# Reading a nanobody interface on a CopG family transcriptional regulator

The target, a bacterial CopG family transcriptional regulator: MTTQQVTIELPEPIFRQLVRIAEATHQPVEALVTQSVISNLPPFTENAPTDIQPELLRMQTVDKDELKAIAYAQVEPSDRERHLNLLKKNEEDLLTAEERQELTALRLAADHLMLRKAYAWSILRWRGQRIPPLQDLPVSL

The starting binder, a nanobody of 115 residues: QLQLVESGGGLVQAGGSMRLSCAASRNIFLYIMGWHRQAPGKQRELVAKIDYARIKYADSVKGRFTISRDNTKNTVYLQMNSLKVEDTAVYYCAASLGAGTPRNWGQGTQVTVSS

Predicted complex (target, then binder):
């Protein structure tokens, strides 16, 4: 794993608050800065298949209610039942050519749904873990 | 909010063809897109839907209707061929984020098939 260095200038009040937090949590200031940057980035999309990356990027701008709807989405019960039936036939070498194409389409749709759900949960969790604005942090005396 | 506007409906003779379009007010690739219809005195029923790689049709329209989507134009299409009088209905565009009742509906477009 490689790292890159970045030099930044922080307003003095902001820097002083970071120092107070670092002291209270027994960690270096630079570690706190790194954690803060990582915590405020949305989940990475670069590991997803290229054809669905635009969808995942736009999901990062979706409101909480739409994200929850995605996160709780389920495969239609009839599609789940059909998928299981075709998987059993495949195990027994009983699929027709048409059924093999149908199984492929069901697999792709299910994988796509599972990826969307996982990403929606990652975004919801990331938004819930976002570090508060500095003015909301406790002030040490 | 996602807004859906249907167009392309009208009067057509049995055996004819018609293409419906549904324009969305913003990106639709997060959504499962579909067409529903409601004939007079009947409940609204699914006609077709498209979910990533899975396309599903009502049995009554298989082989005659084709759903497609163009995510770059935020538009969904329903190509209706070999139309029958029983296809007469108001056709609605719908958007869902998962299984169950669609979250967003268009205003509907009337399709009338005469004998």
């Amino acid at each position: 794993m490689t790292t890159q260095q970045v030099t930044i200038e922080l307003p003095e009040p902001i820097f002083r608050q970071l120092v107070r937090i670092a002291e209270a949590t027994h960690q270096p200031v630079e570690a706190l800065v790194t954690q803060s940057v990582i915590s405020n980035l949305p989940p990475f999309t670069e590991n997803a298949p290229t054809d669905i990356q635009p969808e995942l990027l736009r999901m990062q701008t979706v409101d909480k209610d739409e994200l929850k709807a995605i996160a709780y989405a389920q495969v239609e019960p009839s599609d789940r039942e059909r998928h299981l039936n075709l998987l059993k036939k495949n195990e027994e070498d009983l699929l027709t050519a048409e059924e093999r194409q149908e199984l492929t389409a069901l697999r792709l749709a299910a994988d796509h749904l599972m990826l969307r759900k996982a990403y929606a949960w990652s975004i919801l969790r990331w938004r819930g873990q976002r570090i508060p604005p500095l003015q909301d942090l406790p002030v040490s005396l | 909010q996602l807004q859906l506007v249907e167009s392309g409906g009208g009067l057509v003779q049995a055996g004819g063809s018609m293409r419906l379009s549904c324009a969305a007010s913003r990106n639709i690739f997060l959504y499962i897109m579909g067409w529903h219809r409601q004939a007079p005195g009947k409940q609204r029923e699914l006609v077709a839907k498209i979910d990533y790689a899975r396309i599903k049709y009502a049995d009554s329209v298989k082989g005659r209707f084709t759903i497609s989507r163009d995510n770059t134009k935020n538009t969904v299409y329903l190509q209706m061929n070999s139309l029958k009088v029983e296809d007469t209905a108001v056709y609605y565009c719908a958007a869902s984020l998962g299984a169950g009742t669609p979250r967003n509906w268009g205003q509907g477009t009337q399709v009338t098939v005469s004998s």

The site on the target is mostly helical. It takes in a stretch from Asp51 to Ile70, a loop leading to Ser78 and Asp79, and a helical face from Glu102 to Arg116. Numbering runs sequentially along each chain and follows no antibody scheme.

All structures and outcomes here are computed predictions, not measurements. Each mutant is compared with the parent sequence, the best design up to that point.

## CDR1 and its neighboring loops

We begin with Tyr31→Phe in CDR1. The starting binder has no reliable placement on the target, so the tyrosine's contacts are unknown. With this edit, the predicted grip tightens, and the mutant becomes the parent sequence. Phe31 only grazes the target's Glu66, too little contact to explain the gain.

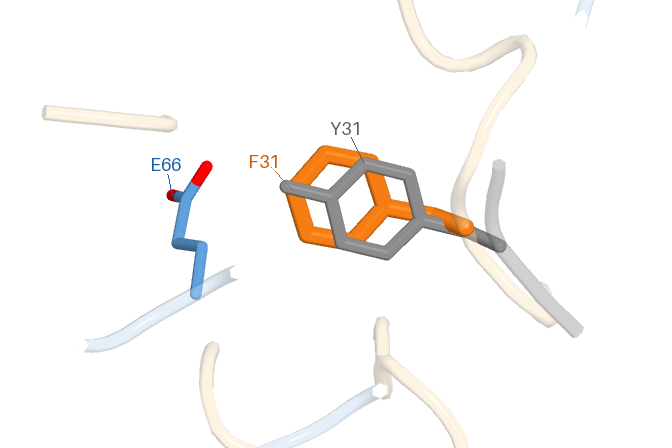
Tyr31→Phe beside target Glu66, with the old side chain in gray, the new one in orange and target residues in blue. Only one of the repeated predictions is pictured each time, with dashes for its possible hydrogen bonds; the text follows the consensus of the predictions, so the two can differ.

Ala99→Glu/Arg103→Lys alters CDR3, where Ala99 brushes the target's Ala69 and Arg103 lightly touches its Asp65, Glu66 and Ala69. Once these edits are made, the modelled interaction is severely undermined, and the parent sequence stays. The mutant cannot be placed reliably. Added negative charge near an acidic surface may be responsible, but the two edits are not tested apart.

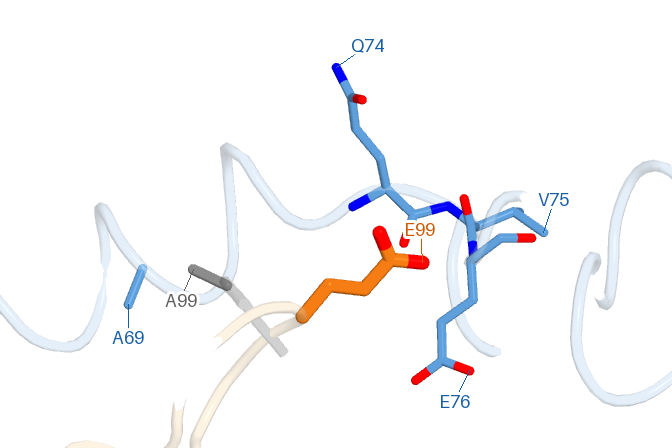
Ala99→Glu, laid onto the parent's pose, with target Ala69, Gln74, Val75 and Glu76.

Asn27→His/Lys56→Gly reaches across two loops. In CDR1, Asn27 rests against the target's Arg58 and hydrogen-bonds to it. In CDR2, Lys56 forms salt bridges with the target's Glu76 and Asp79 and a hydrogen bond to Ser78. Predicted affinity falls sharply, and neither edit is kept. No dependable pose remains. Losing the lysine's charge pairing is a plausible cause, though the histidine may also contribute.

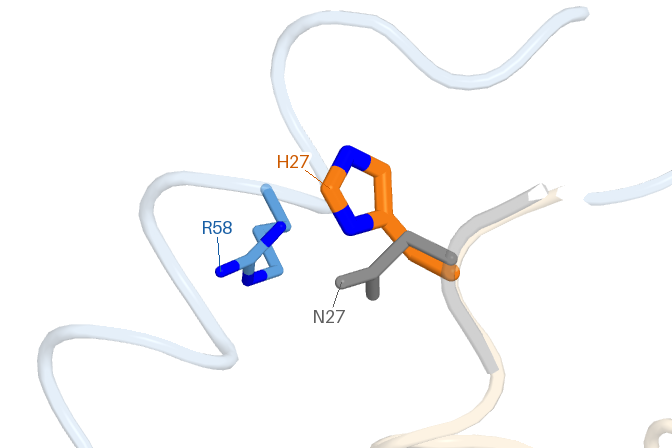
Asn27→His, laid onto the parent's pose, with target Arg58.

Leu30→Thr replaces a leucine that nestles against the target's Glu55, Arg58 and Met59 while its backbone hydrogen-bonds to Arg116. This is predicted to be a far poorer binder than the parent sequence, which stands. Its placement is uncertain. Threonine is shorter and more polar, and probably cannot cover the same surface.

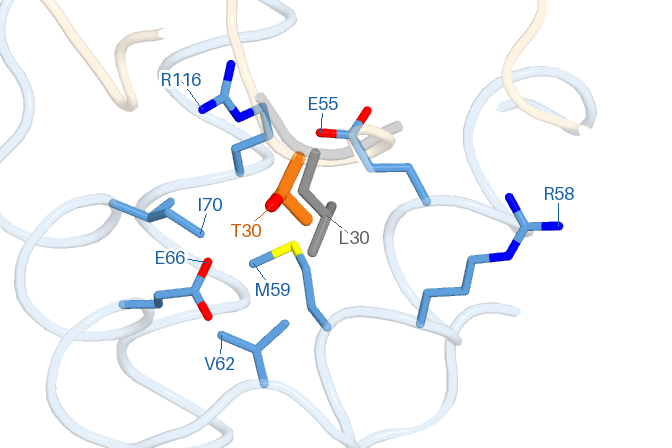
Leu30→Thr among target residues including Glu55, Arg58, Met59 and Arg116.

Next door, Phe29→Ile removes a ring lying against the target's Pro54, Glu55 and Arg58. Relative to the parent sequence, the edit is predicted to favor complex formation strongly, and it is carried forward. Ile29 touches the same residues, so the partners alone do not explain the result. A compact, branched side chain may simply fit this helix better than a broad ring.

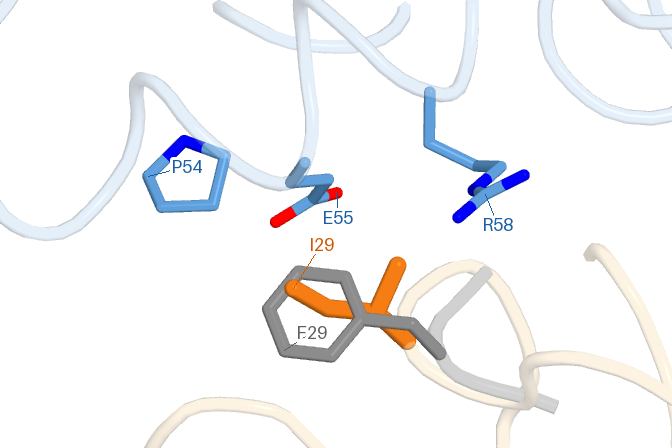
Phe29→Ile against target Pro54, Glu55 and Arg58.

## The surfaces around target Leu108 and Arg58

Ala53→Trp enlarges a CDR2 residue that sits against the target's Leu108. The edit is expected to leave the complex about as stable as before, and it is not adopted. Trp53 reaches the target's Asp51 and His112, hydrogen-bonding to the histidine. The new contacts may only offset the cost of accommodating a large ring.

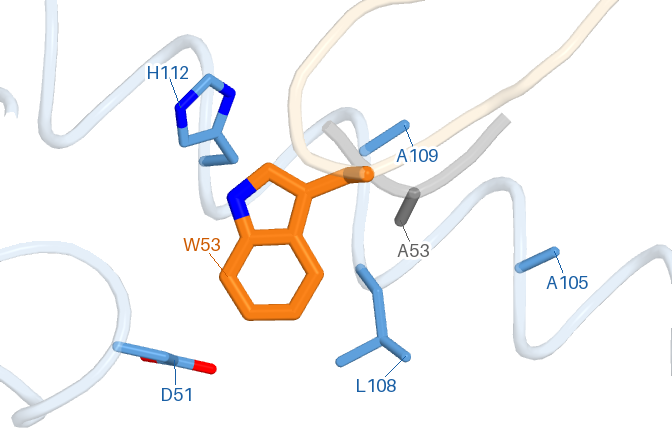
Ala53→Trp with target Asp51, Ala105, Leu108, Ala109 and His112.

Arg26→Tyr changes a CDR1 residue that forms a salt bridge with the target's Glu66. The binder's computed grip loosens, so arginine stays. Tyr26 only skims the target's Arg58 and Glu66. Elsewhere, binder Tyr52 gains contact with target Leu108, and binder Ala53 with target Ala105, but these apparently do not repay the lost charge pair.

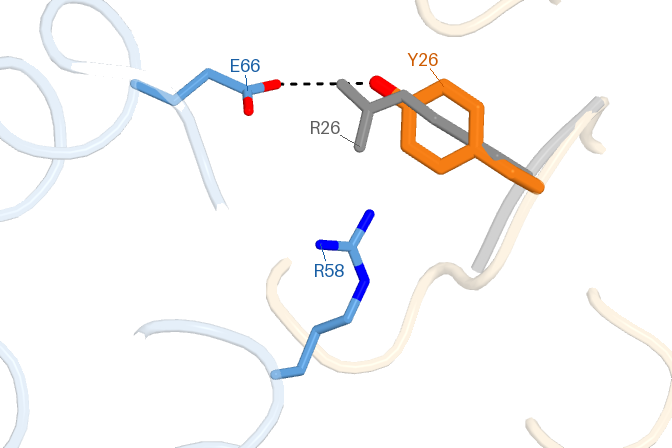
Arg26→Tyr near target Arg58 and Glu66.

Ile29→Arg returns to the isoleucine resting on the target's Pro54, Glu55 and Arg58. With arginine in place, the predicted interaction is greatly weakened, and Ile29 is retained. The mutant finds no trustworthy pose. Although arginine could in principle pair with Glu55, it also brings a long, positive side chain near Arg58. Taken together, phenylalanine, isoleucine and arginine suggest a preference for something compact and nonpolar.

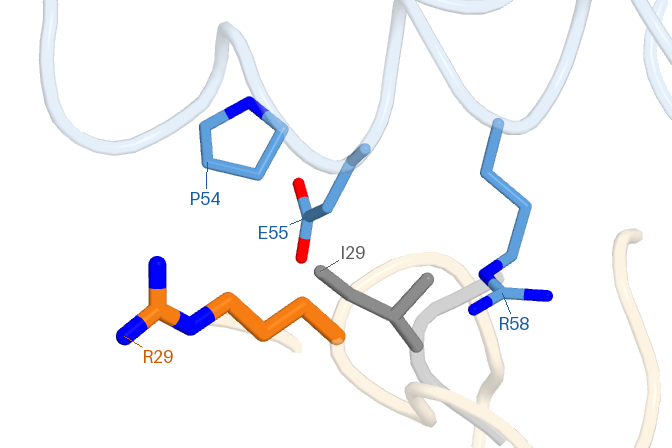
Ile29→Arg against target Pro54, Glu55 and Arg58.

In Asn27→Asp/Arg54→Tyr, the outgoing asparagine leans on the target's Arg58, while the outgoing arginine forms salt bridges with target Asp79 and Glu102 and touches Leu106. Predicted affinity rises sharply, and both edits enter the parent sequence. Asp27 keeps the contact with Arg58 and adds a salt bridge to it. Tyr54 lies against the target's Asp79, Ala105 and Leu106.

The surrounding charges also rearrange. Binder Lys49 gains a salt bridge to target Asp79, while binder Lys56 loses its bridge to target Glu76. Like charges draw close too: binder Arg26 to target Arg58, and binder Asp51 to target Asp79. The new charge pairing and the ring's packing could each help, and this mutant cannot separate them.

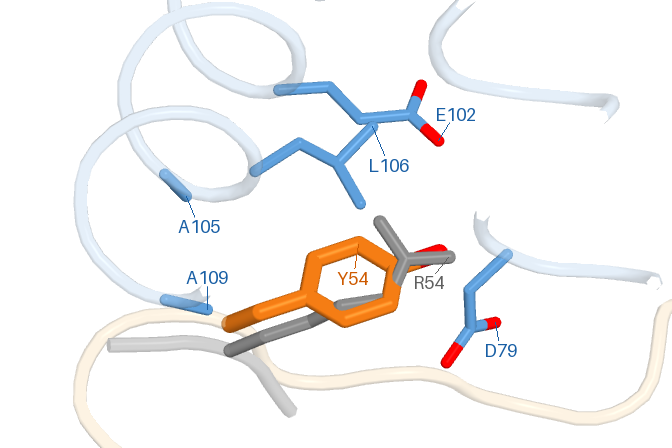
Arg54→Tyr with target Asp79, Glu102, Ala105, Leu106 and Ala109.

## CDR2 and the middle of CDR3

Tyr52→Glu replaces a CDR2 tyrosine that hydrogen-bonds to the target's Asp51 and fits against its Ile52, Leu108, Ala109 and His112. The prediction is a much poorer binder, and the parent sequence is unchanged. Glu52 loses those contacts and sits near the target's Glu55. Lost packing and charge repulsion probably outweigh the contacts gained by binder Ala53 with target His112 and by binder Tyr54 with target Ala109.

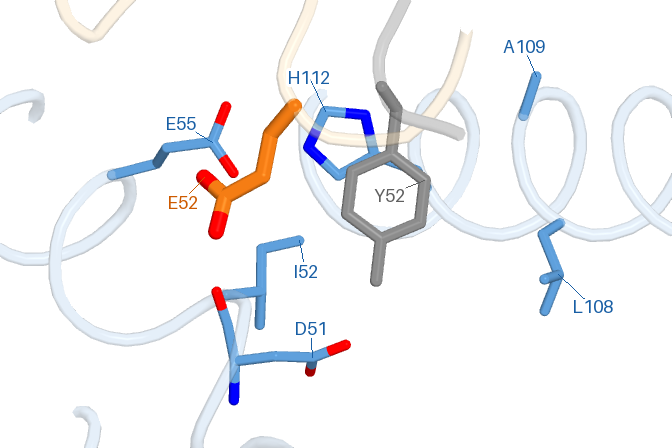
Tyr52→Glu with target Asp51, Ile52, Glu55, Leu108, Ala109 and His112.

Gly100→Asn adds a side chain at a CDR3 position that has no consistent contact with the target. Modelled complex formation seems essentially unaffected, and glycine stays. Asn100 makes no lasting contact either, which likely explains the tolerance.

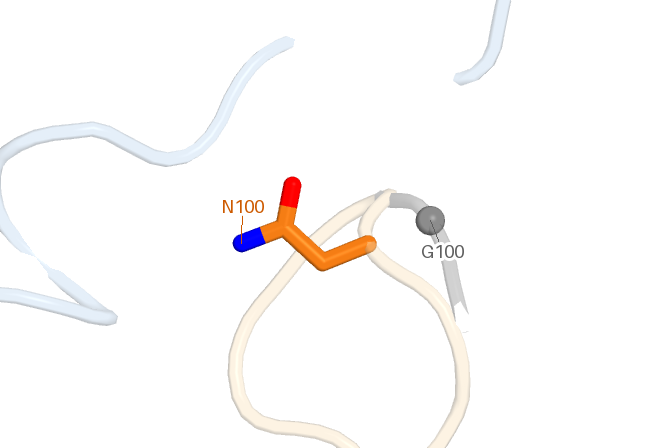
Gly100→Asn, with no target residue near enough to be drawn.

Tyr52→Trp again exchanges the tyrosine that bonds to the target's Asp51 and meets its Ile52, Leu108, Ala109 and His112. This edit is expected to weaken the complex and is set aside. Trp52 retains only the His112 contact, and binder Tyr54 loses touch with target Ala105. Read alongside the glutamate mutant, this suggests that a ring helps here, but that tyrosine's size and hydroxyl suit the site better than tryptophan's bulk.

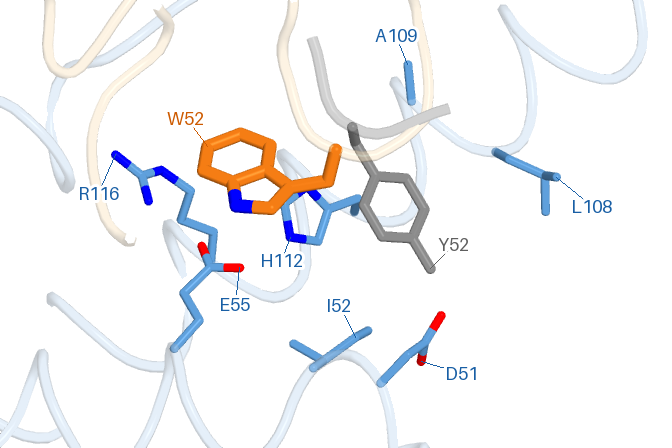
Tyr52→Trp among target residues including Asp51, Ile52, Leu108, Ala109 and His112.

## The surfaces around target Glu66 and Asp79

Phe31→Ser/Tyr54→Gly replaces two rings. Phe31 grazes the target's Glu66, and Tyr54 covers its Asp79, Ala105 and Leu106. The predicted grip loosens greatly, and both rings are retained. Neither new residue keeps steady contact with the target. Binder Tyr52 gains target Leu113 but loses its hydrogen bond to target Asp51, while binder Ile29 and Lys49 part from target Pro54 and Asp79, respectively. Such scattered changes suggest that the binder shifts in its seat, though either edit could be the cause.

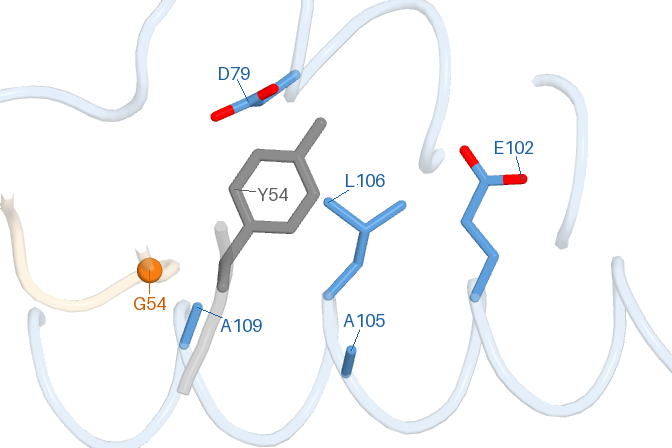
Tyr54→Gly with target Asp79, Glu102, Ala105, Leu106 and Ala109.

Asp27→Asn/Asn104→Tyr changes the aspartate paired with the target's Arg58 and a CDR3 asparagine that has no regular target partner. Once both edits are made, the computed interaction is about as strong as in the parent sequence, which is kept. Asn27 still touches Arg58 but forms no salt bridge, and binder Arg26 no longer crowds that target arginine. Tyr104 settles on the target's Glu66 and hydrogen-bonds to it. Gains may balance losses, or neither edit may matter much.

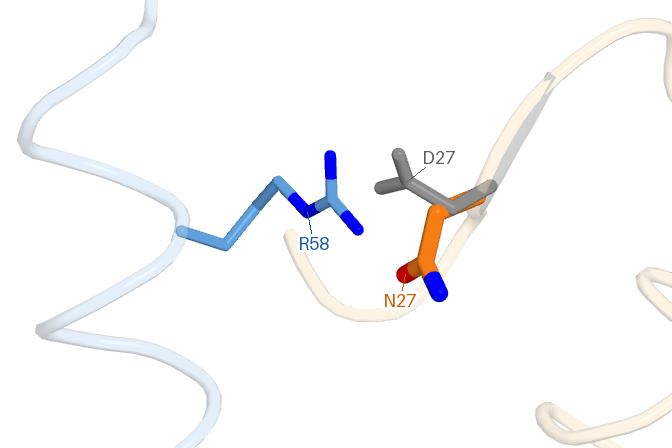
Asp27→Asn beside target Arg58.

Tyr54→Arg/Ala99→Pro exchanges the ring on the target's Asp79, Ala105 and Leu106, along with an alanine that now rests on target Glu76. Predicted affinity goes down, and the parent sequence stands. Arg54 forms a salt bridge with Asp79 and touches Leu106, while Pro99 meets the target's Gln74 and Glu76. Binder Lys49, however, loses its own bridge to Asp79, and binder Tyr52 loses target Leu108. Arginine may displace the lysine from their shared partner. That would fit the earlier change at binder position 54, but an effect of the proline cannot be excluded.

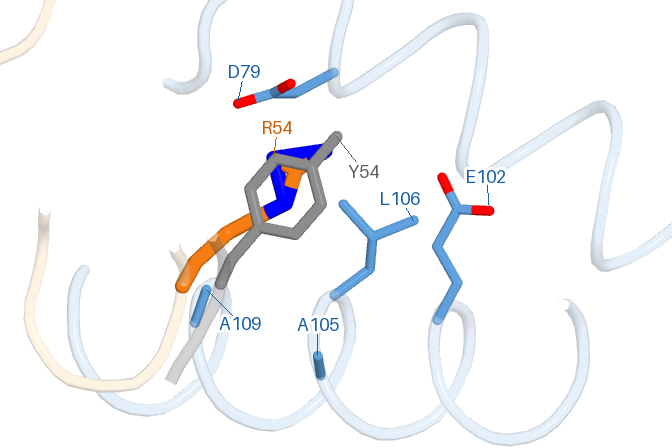
Tyr54→Arg with target Asp79, Glu102, Ala105, Leu106 and Ala109.

## The whole interface

The best design carries Asn27→Asp/Phe29→Ile/Tyr31→Phe/Arg54→Tyr. It is predicted to bind far better than the starting nanobody, and its interface is modelled with confidence.

Its sequence: QLQLVESGGGLVQAGGSMRLSCAASRDIILFIMGWHRQAPGKQRELVAKIDYAYIKYADSVKGRFTISRDNTKNTVYLQMNSLKVEDTAVYYCAASLGAGTPRNWGQGTQVTVSS

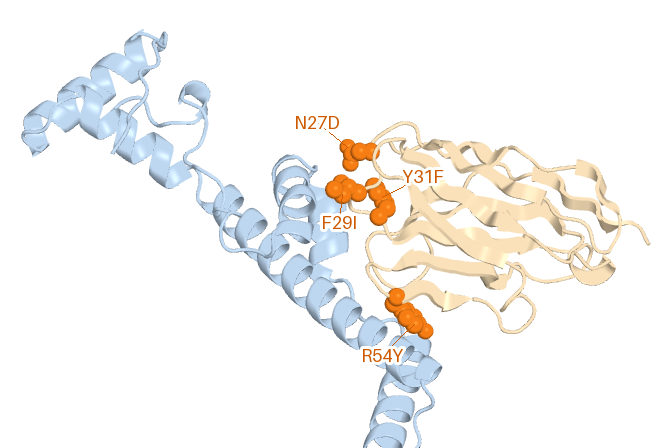
The whole complex, with the target in pale blue, the binder in pale orange and the side chains that differ from the start as orange spheres.

In CDR1, the predictions favor aliphatic side chains, Ile29 and Leu30, against the target helix from Pro54 to Met59, and a positive Arg26 facing target Glu66. They prefer phenylalanine to tyrosine at binder position 31, for reasons the contacts leave open. Asp27 complements target Arg58, although asparagine does about as well when accompanied by Tyr104.

In CDR2, they favor Tyr52, whose ring and hydroxyl suit the surface from target Asp51 to His112. The best design also places Tyr54 on target Ala105 and Leu106, and Lys49 and Lys56 at the acidic patch of target Glu76 and Asp79, though no mutant isolates these binder residues. In CDR3, Leu97 rests on target Glu66, Ala69 and Ile70 and, like Leu30, makes a backbone hydrogen bond to target Arg116; it is never varied.

The predictions argue against arginine or phenylalanine at binder position 29, threonine at 30, tyrosine at 26, and glutamate or tryptophan at 52. The paired edits add a more tentative warning against glycine at 54 or 56, serine at 31 and glutamate at 99. The larger side chains tried at 53 and 100 bring no predicted benefit, so fit and matched charge appear to matter more than added bulk.